# Side-chain substitutions in a minibinder against the valyl-tRNA synthetase modifier

Target, the valyl-tRNA synthetase modifier: MQKIALVLSLLLISGANASGDNMEESLKIAKSFCSTNAECIDILSLQLDGAYEDGVRASKSKSEWNVLINRKTKQLNNLCDKAPNTEICFDYRNRLLEQYMRGLTN

Starting minibinder, 93 residues: PPLSEEEFAYLYREAFKQILEEAKGGSPRFLKLAAELFLRVVLRHGGKDPDFREAAEEFIRIHREWRRREGGNKDPDALEADEIVDEIDRLLA

Computed backbone of the complex, before any changes:
Amino acid sequence: MQKIALVLSLLLISGANASGDNMEESLKIAKSFCSTNAECIDILSLQLDGAYEDGVRASKSKSEWNVLINRKTKQLNNLCDKAPNTEICFDYRNRLLEQYMRGLTN
Amino acid sequence: PPLSEEEFAYLYREAFKQILEEAKGGSPRFLKLAAELFLRVVLRHGGKDPDFREAAEEFIRIHREWRRREGGNKDPDALEADEIVDEIDRLLA
């Protein structure tokens, strides 16, 4: 029972103990899209952090960075095809690519 | 500028796909963060959103497959993720 209560307390702290600088950046970006919507912040900040971890993993390959960035850009290319507001969705897609590039250059 | 509810609903589905893909190759750190996310959302919604429920069930499968591969891994983040995943599964039952 104490372990469950401790876990719930950590969840309420909103990732203050997340390892690495990147979760702080991911939260800042998520808040700029989500304002005070806690669920939005939670989901988007984790997606942004995942893009960073993708970049860190990619940095260990033998491929040149321009090849890796082009591949990631193509992977994200269709993200906004059905978006109700393409301008905001393109901004978010750019943030995902930026997080990937931060991971790539760690 | 802030996302509207409609814009968030669109990105919500895309975000879960990406989170689940990242978790398949994820570090213990990412697995714990994802587990915390799914627990928070289950507590908020009671497991009633069908898209979220499906994603949470898939995350449970992904994490347990990771644990089978990593049976002796005692990383504190992985141990926490194990406990959180069991709690999510109980709440969804």

The site centred on a helical stretch of the target, where Ile43, Leu46, Gln47 and Gly50 lay between acidic residues: Glu39 and Asp42 at one end, and Asp49, Glu53 and Asp54 at the other. The binder covered this stretch with its first two helices, while its N-terminal region reached target Phe33 and the loop around target Pro84. All structures and changes in binding described here were computed, and none was measured. Each mutant was made from the best design up to that point, called the parent.

## The central helix and the margins of the site

Phe30Ala removed a ring in binder helix 2 that had rested on target Leu46, Gly50 and Glu53. Given this mutation, binding was expected to be greatly diminished, and the parent was retained. The alanine made no lasting contact and the binder shifted, with its Phe16, Gln18 and Ile19 each losing packing. The ring probably both covered the target helix and held binder helix 1 in register.

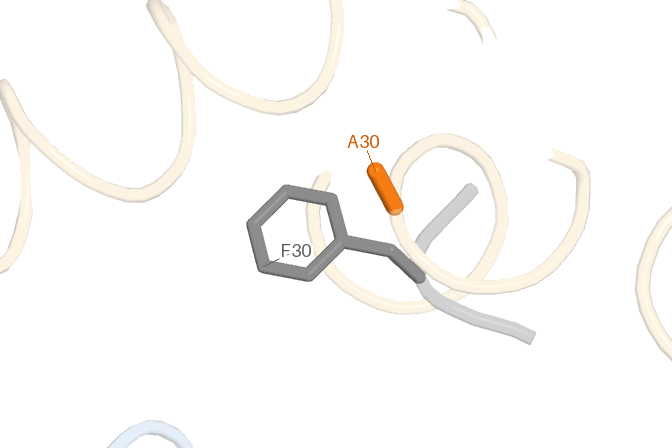
Phe30Ala, with the parent laid onto the new pose, the old side chain gray and the new one orange; target residues, blue in close-ups, are too distant to be drawn here. In every panel, a dashed line is a polar contact in that particular model; the text counts only contacts that most of the models share.

Glu14Ile modified a residue of binder helix 1 that lay against target Leu79. Predicted affinity held steady, and the mutation was set aside. Isoleucine met the same leucine, suggesting that this contact neither required the charge nor benefited from a more hydrophobic partner.

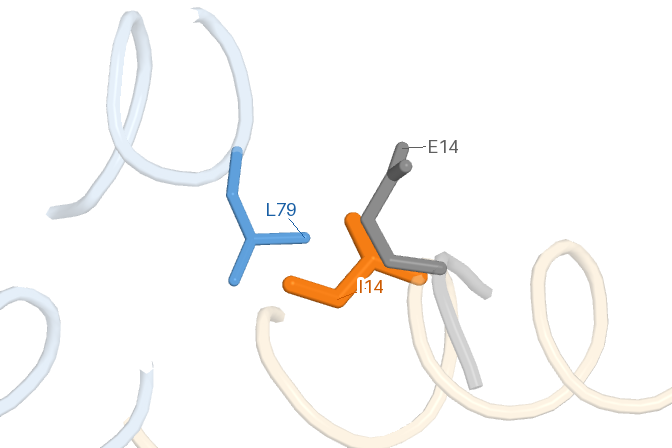
Glu14Ile beside target Leu79.

Glu87Tyr was evaluated in binder helix 4, where the glutamate had only grazed target Ile4. The mutant was modelled to bind about as tightly as the parent and was not kept. Tyrosine found no stable partner, as might be expected so far from the main interface.

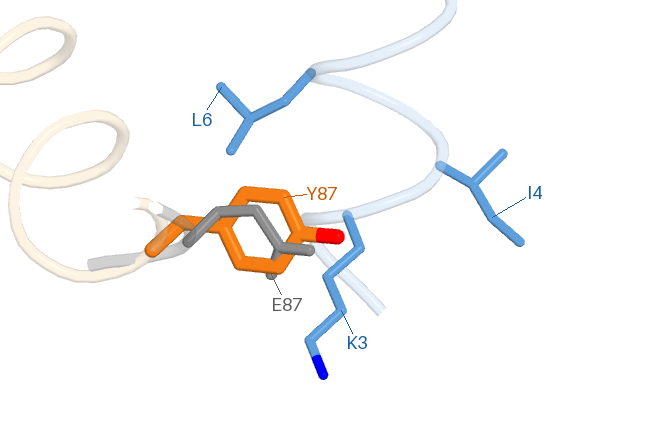
Glu87Tyr with target Lys3, Ile4 and Leu6.

Glu36Tyr replaced a glutamate of binder helix 2 that had touched target Leu11. Assessed against the target, it gave essentially no change in computed affinity, and the parent stood. The tyrosine did not maintain the contact, which therefore seemed to contribute little.

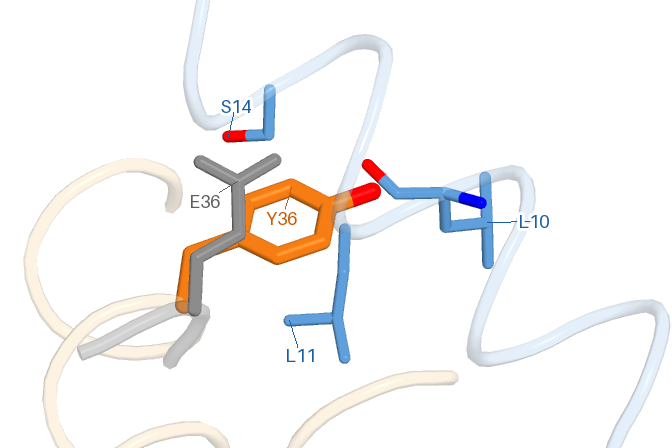
Glu36Tyr with target Leu10, Leu11 and Ser14.

Ser27Arg altered a binder loop residue that had hydrogen-bonded to target Glu53. The mutant was predicted to bind about as well as the parent and was not adopted. Arginine formed a salt bridge with target Glu53 but also lay against the positively charged target Arg57, so attraction and repulsion may have cancelled.

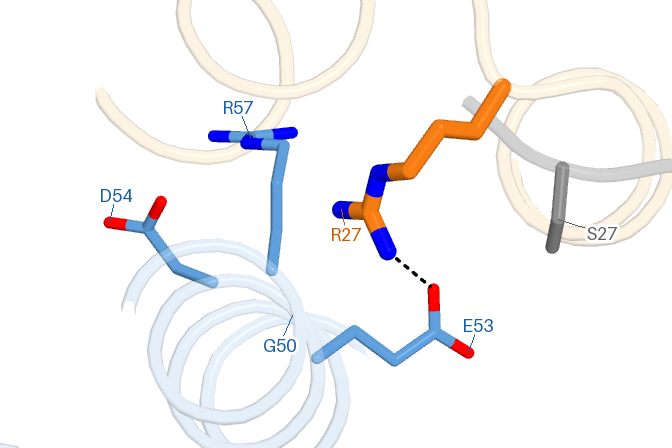
Ser27Arg with target Gly50, Glu53, Asp54 and Arg57.

Ile19Glu placed a charge in binder helix 1, where isoleucine had sat against target Leu46 and Gln47. With this mutation, much weaker binding was expected, and the parent was retained. Glutamate only brushed target Gln47, and binder Phe16, Gln18 and Glu22 lost their packing along the same target helix. A carboxylate, which is costly to remove from water, was probably a poor cover for this largely nonpolar patch.

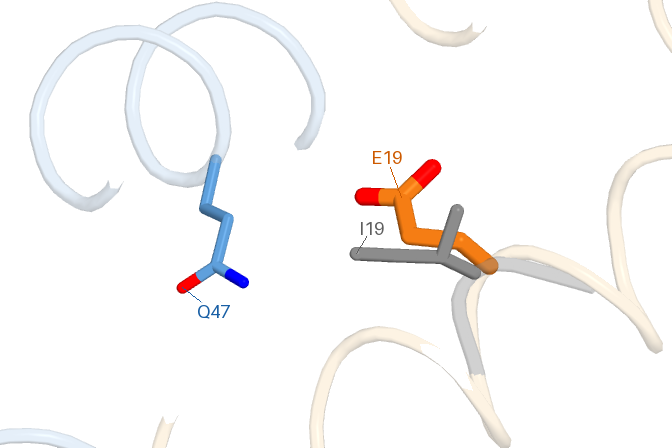
Ile19Glu near target Gln47, with the parent laid onto the new pose.

Pro1Val modified the first residue of the binder, which had made glancing contact with target Ser32, Phe33 and Ile88. Computed affinity stayed level, and the proline was kept. Valine remained in faint contact with target Ser32 and Ile88, consistent with a chain end too loosely engaged to matter.

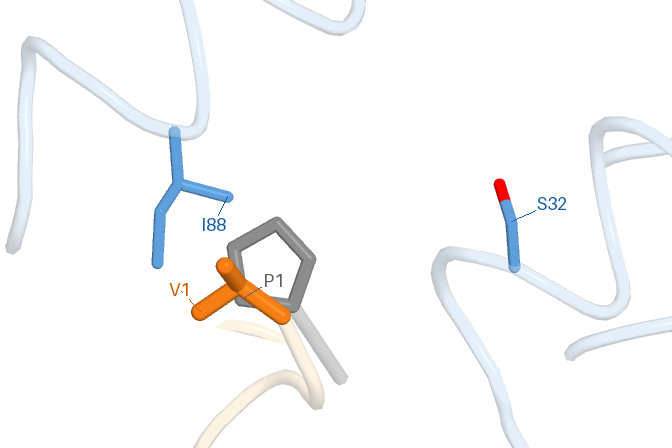
Pro1Val with target Ser32 and Ile88.

His45Gln was evaluated in binder helix 2, where histidine had made a hydrogen bond to target Glu39. The result was a binder predicted to be about as tight as the parent, which remained in place. Glutamine held no steady contact. The lost bond may have been dispensable because binder Arg44 also paired with that glutamate.

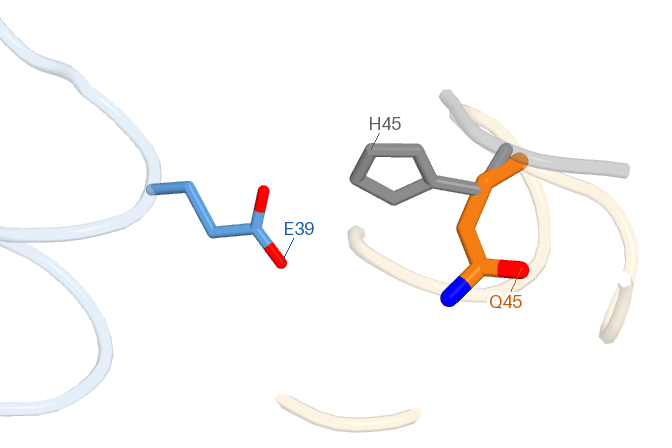
His45Gln beside target Glu39.

## Binder helix 1 and the terminal regions

Ile19Leu exchanged the binder isoleucine over target Leu46 and Gln47 for its isomer. Against the target, this gave a loss in predicted affinity, and the mutation was dropped. Leucine reached both of the same residues, so these contacts alone did not explain the loss. The branch close to the backbone in isoleucine may have fitted the surface more closely, implying that shape mattered as well as hydrophobicity.

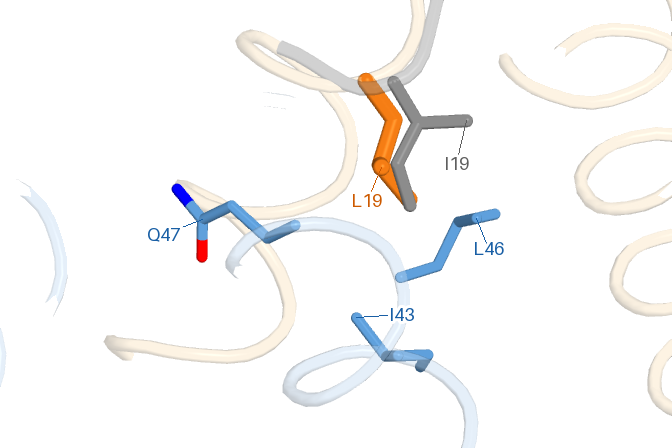
Ile19Leu with target Ile43, Leu46 and Gln47.

Leu3Ile changed a residue of the binder's N-terminal loop that had touched target Phe33 and Ile88 and shared a backbone hydrogen bond with the former. The mutant bound about equally well in the prediction and was not carried forward. Isoleucine preserved both interactions with target Phe33 and traded target Ile88 for Cys40. Either aliphatic side chain apparently sufficed beside the backbone bond.

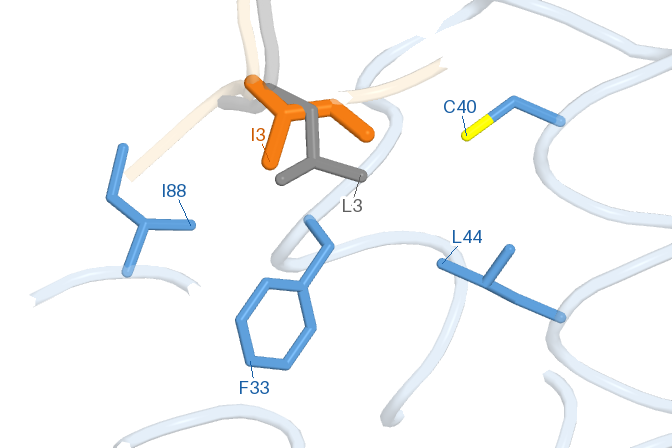
Leu3Ile with target Phe33, Cys40, Leu44 and Ile88.

Glu83Gln neutralized a residue of binder helix 4 that had no persistent target contact. Given this change, binding was expected to be essentially unaltered, and the parent was kept. Glutamine was equally unengaged, so the charge probably had little influence on the interface.

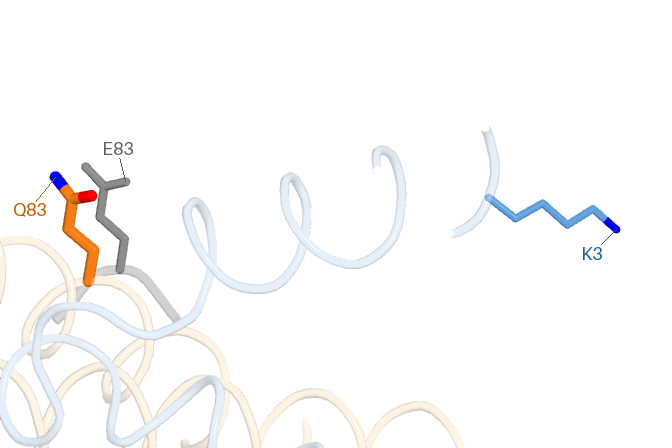
Glu83Gln with target Lys3.

Ala15Asn enlarged a small residue of binder helix 1 that had rested against target Gln47. Modelled affinity fell, and the alanine was retained. Asparagine kept that contact, added a hydrogen bond to the same glutamine and reached target Ile43. These additions presumably did not repay the cost of fitting a larger, polar group between closely apposed helices.

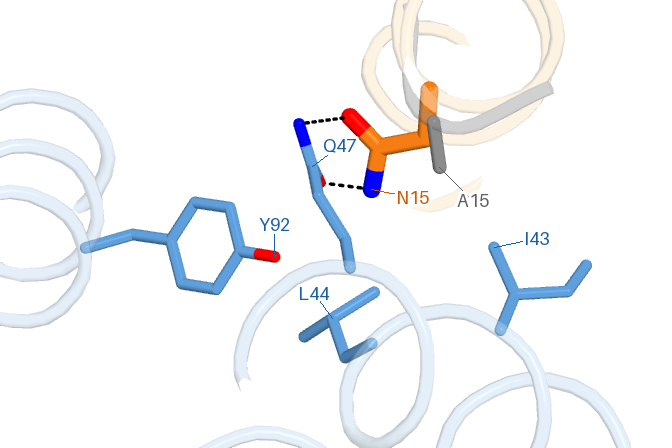
Ala15Asn with target Ile43, Leu44, Gln47 and Tyr92.

Ile19Tyr put an aromatic ring at the binder position that had covered target Leu46 and Gln47. The mutant was predicted to be a far looser binder than the parent and was discarded. Tyrosine retained both partners, touched target Ile43 and hydrogen-bonded to its backbone. However, binder Glu22 came away from target Gly50, and binder Phe30 from target Glu53, suggesting that the extra bulk disturbed the neighbouring packing.

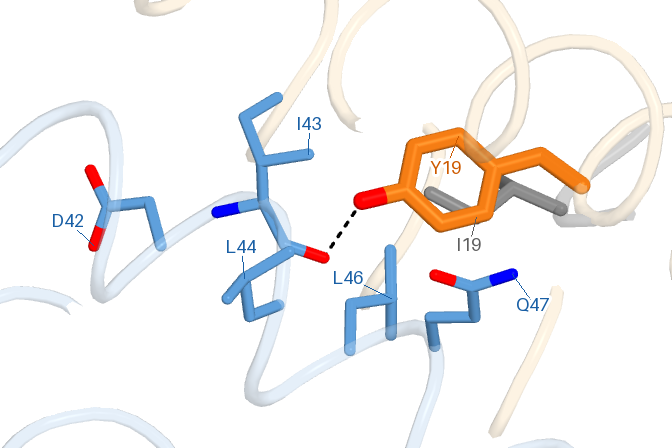
Ile19Tyr with target Asp42, Ile43, Leu44, Leu46 and Gln47.

Ala15Tyr substituted a phenolic side chain for the binder methyl group beside target Gln47. The computed result was a large loss in affinity, and the parent stood. The ring reached target Ile43, Leu44 and Tyr92, while binder Leu11 lost target Tyr92 and binder Glu14 lost target Leu79. Together with the asparagine mutant, this suggested that position 15 had little room to spare.

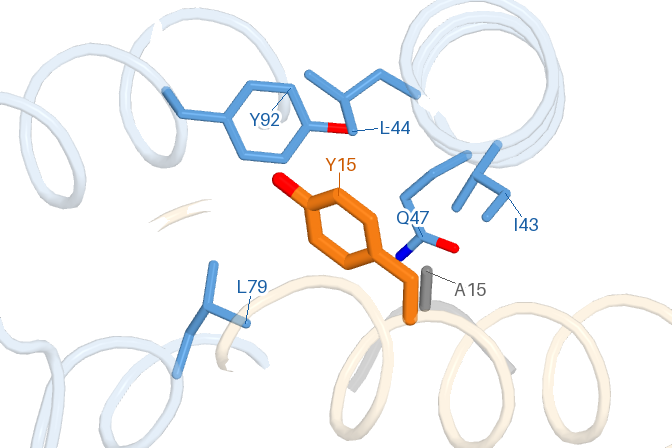
Ala15Tyr with target Ile43, Leu44, Gln47, Leu79 and Tyr92.

Ile19Gly deleted the binder side chain that had lain across target Leu46 and Gln47. The mutant was predicted to bind far more weakly and was not kept. Glycine made no sustained contact, and binder Ala34 replaced binder Leu33 against target Leu46. Lost packing and a more flexible helix were both plausible causes. Taken together, the mutants at position 19 pointed to a need for the particular size and shape of isoleucine.

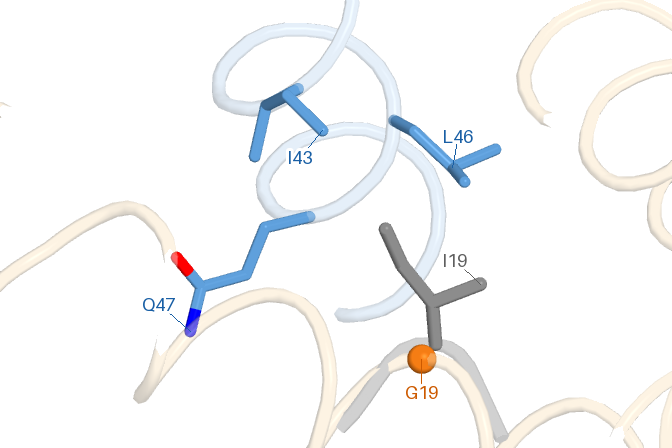
Ile19Gly with target Ile43, Leu46 and Gln47.

## Around target Pro84 and Glu39

Glu6Phe replaced a glutamate early in binder helix 1 that had leaned on target Pro84. With this mutation, binding was expected to improve, and the mutant became the parent. Phenylalanine only skimmed the proline, so its own contacts did not explain the gain. Elsewhere, binder Tyr10 added a hydrogen bond to the backbone of target Lys82, and binder Phe52 settled against target Glu39. Both contacts had also appeared in mutants that brought no benefit, leaving the cause uncertain.

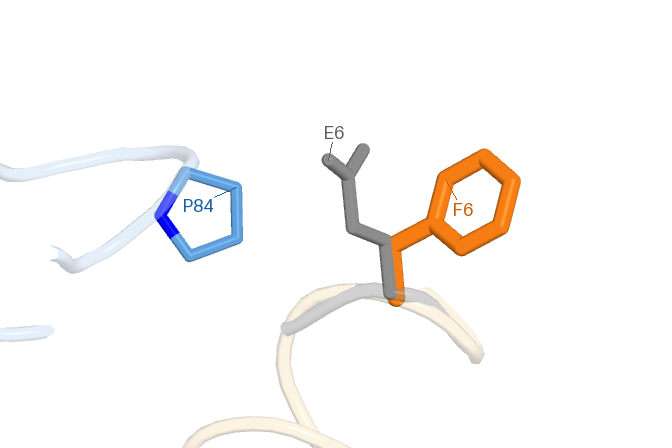
Glu6Phe beside target Pro84.

Phe52Arg modified helix 3 of the new parent, where the ring had lain against target Glu39. Predicted affinity rose, and the mutation was kept alongside Glu6Phe. Arginine formed a salt bridge with target Glu39, while binder Arg44 gave up its own bridge to that residue. A positive side chain probably suited this acidic end of the site better than a nonpolar ring had.

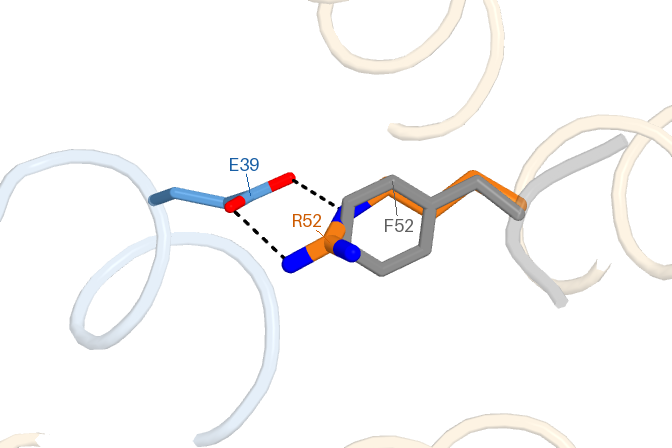
Phe52Arg beside target Glu39.

## The interface as a whole

The best design carried Glu6Phe and Phe52Arg and was predicted to bind far better than the starting minibinder, with a confidently modelled interface.

Final sequence: PPLSEFEFAYLYREAFKQILEEAKGGSPRFLKLAAELFLRVVLRHGGKDPDRREAAEEFIRIHREWRRREGGNKDPDALEADEIVDEIDRLLA

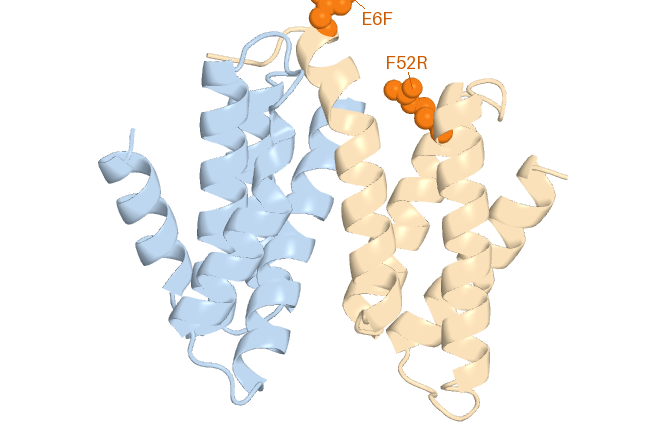
The final complex, with the target pale blue, the binder pale orange and the side chains introduced by Glu6Phe and Phe52Arg as orange spheres.

The predictions favored a binder that fitted closely over target Leu46, Gln47 and Gly50. Three binder positions carried this fit: a large aromatic ring at 30, isoleucine at 19 and a small alanine at 15. The changes to avoid were truncating 19 or 30, placing an acid at 19 or altering its shape, and enlarging 15 or 19, even when the larger residue added a hydrogen bond.

Around this core, the predictions favored positive side chains facing the target's acids. Arginine was preferred to phenylalanine at binder position 52, opposite target Glu39. The final model also paired binder Arg40 and Arg44 with target Asp42, and binder Arg29 with target Asp49 and Glu53, although these positions were not varied. An added arginine close to target Arg57 brought no advantage. Phenylalanine was preferred to glutamate at binder position 6 for reasons that remained unclear, while binder positions 1, 3, 14, 27, 36, 45, 83 and 87 each tolerated the one substitution tried without a predicted gain.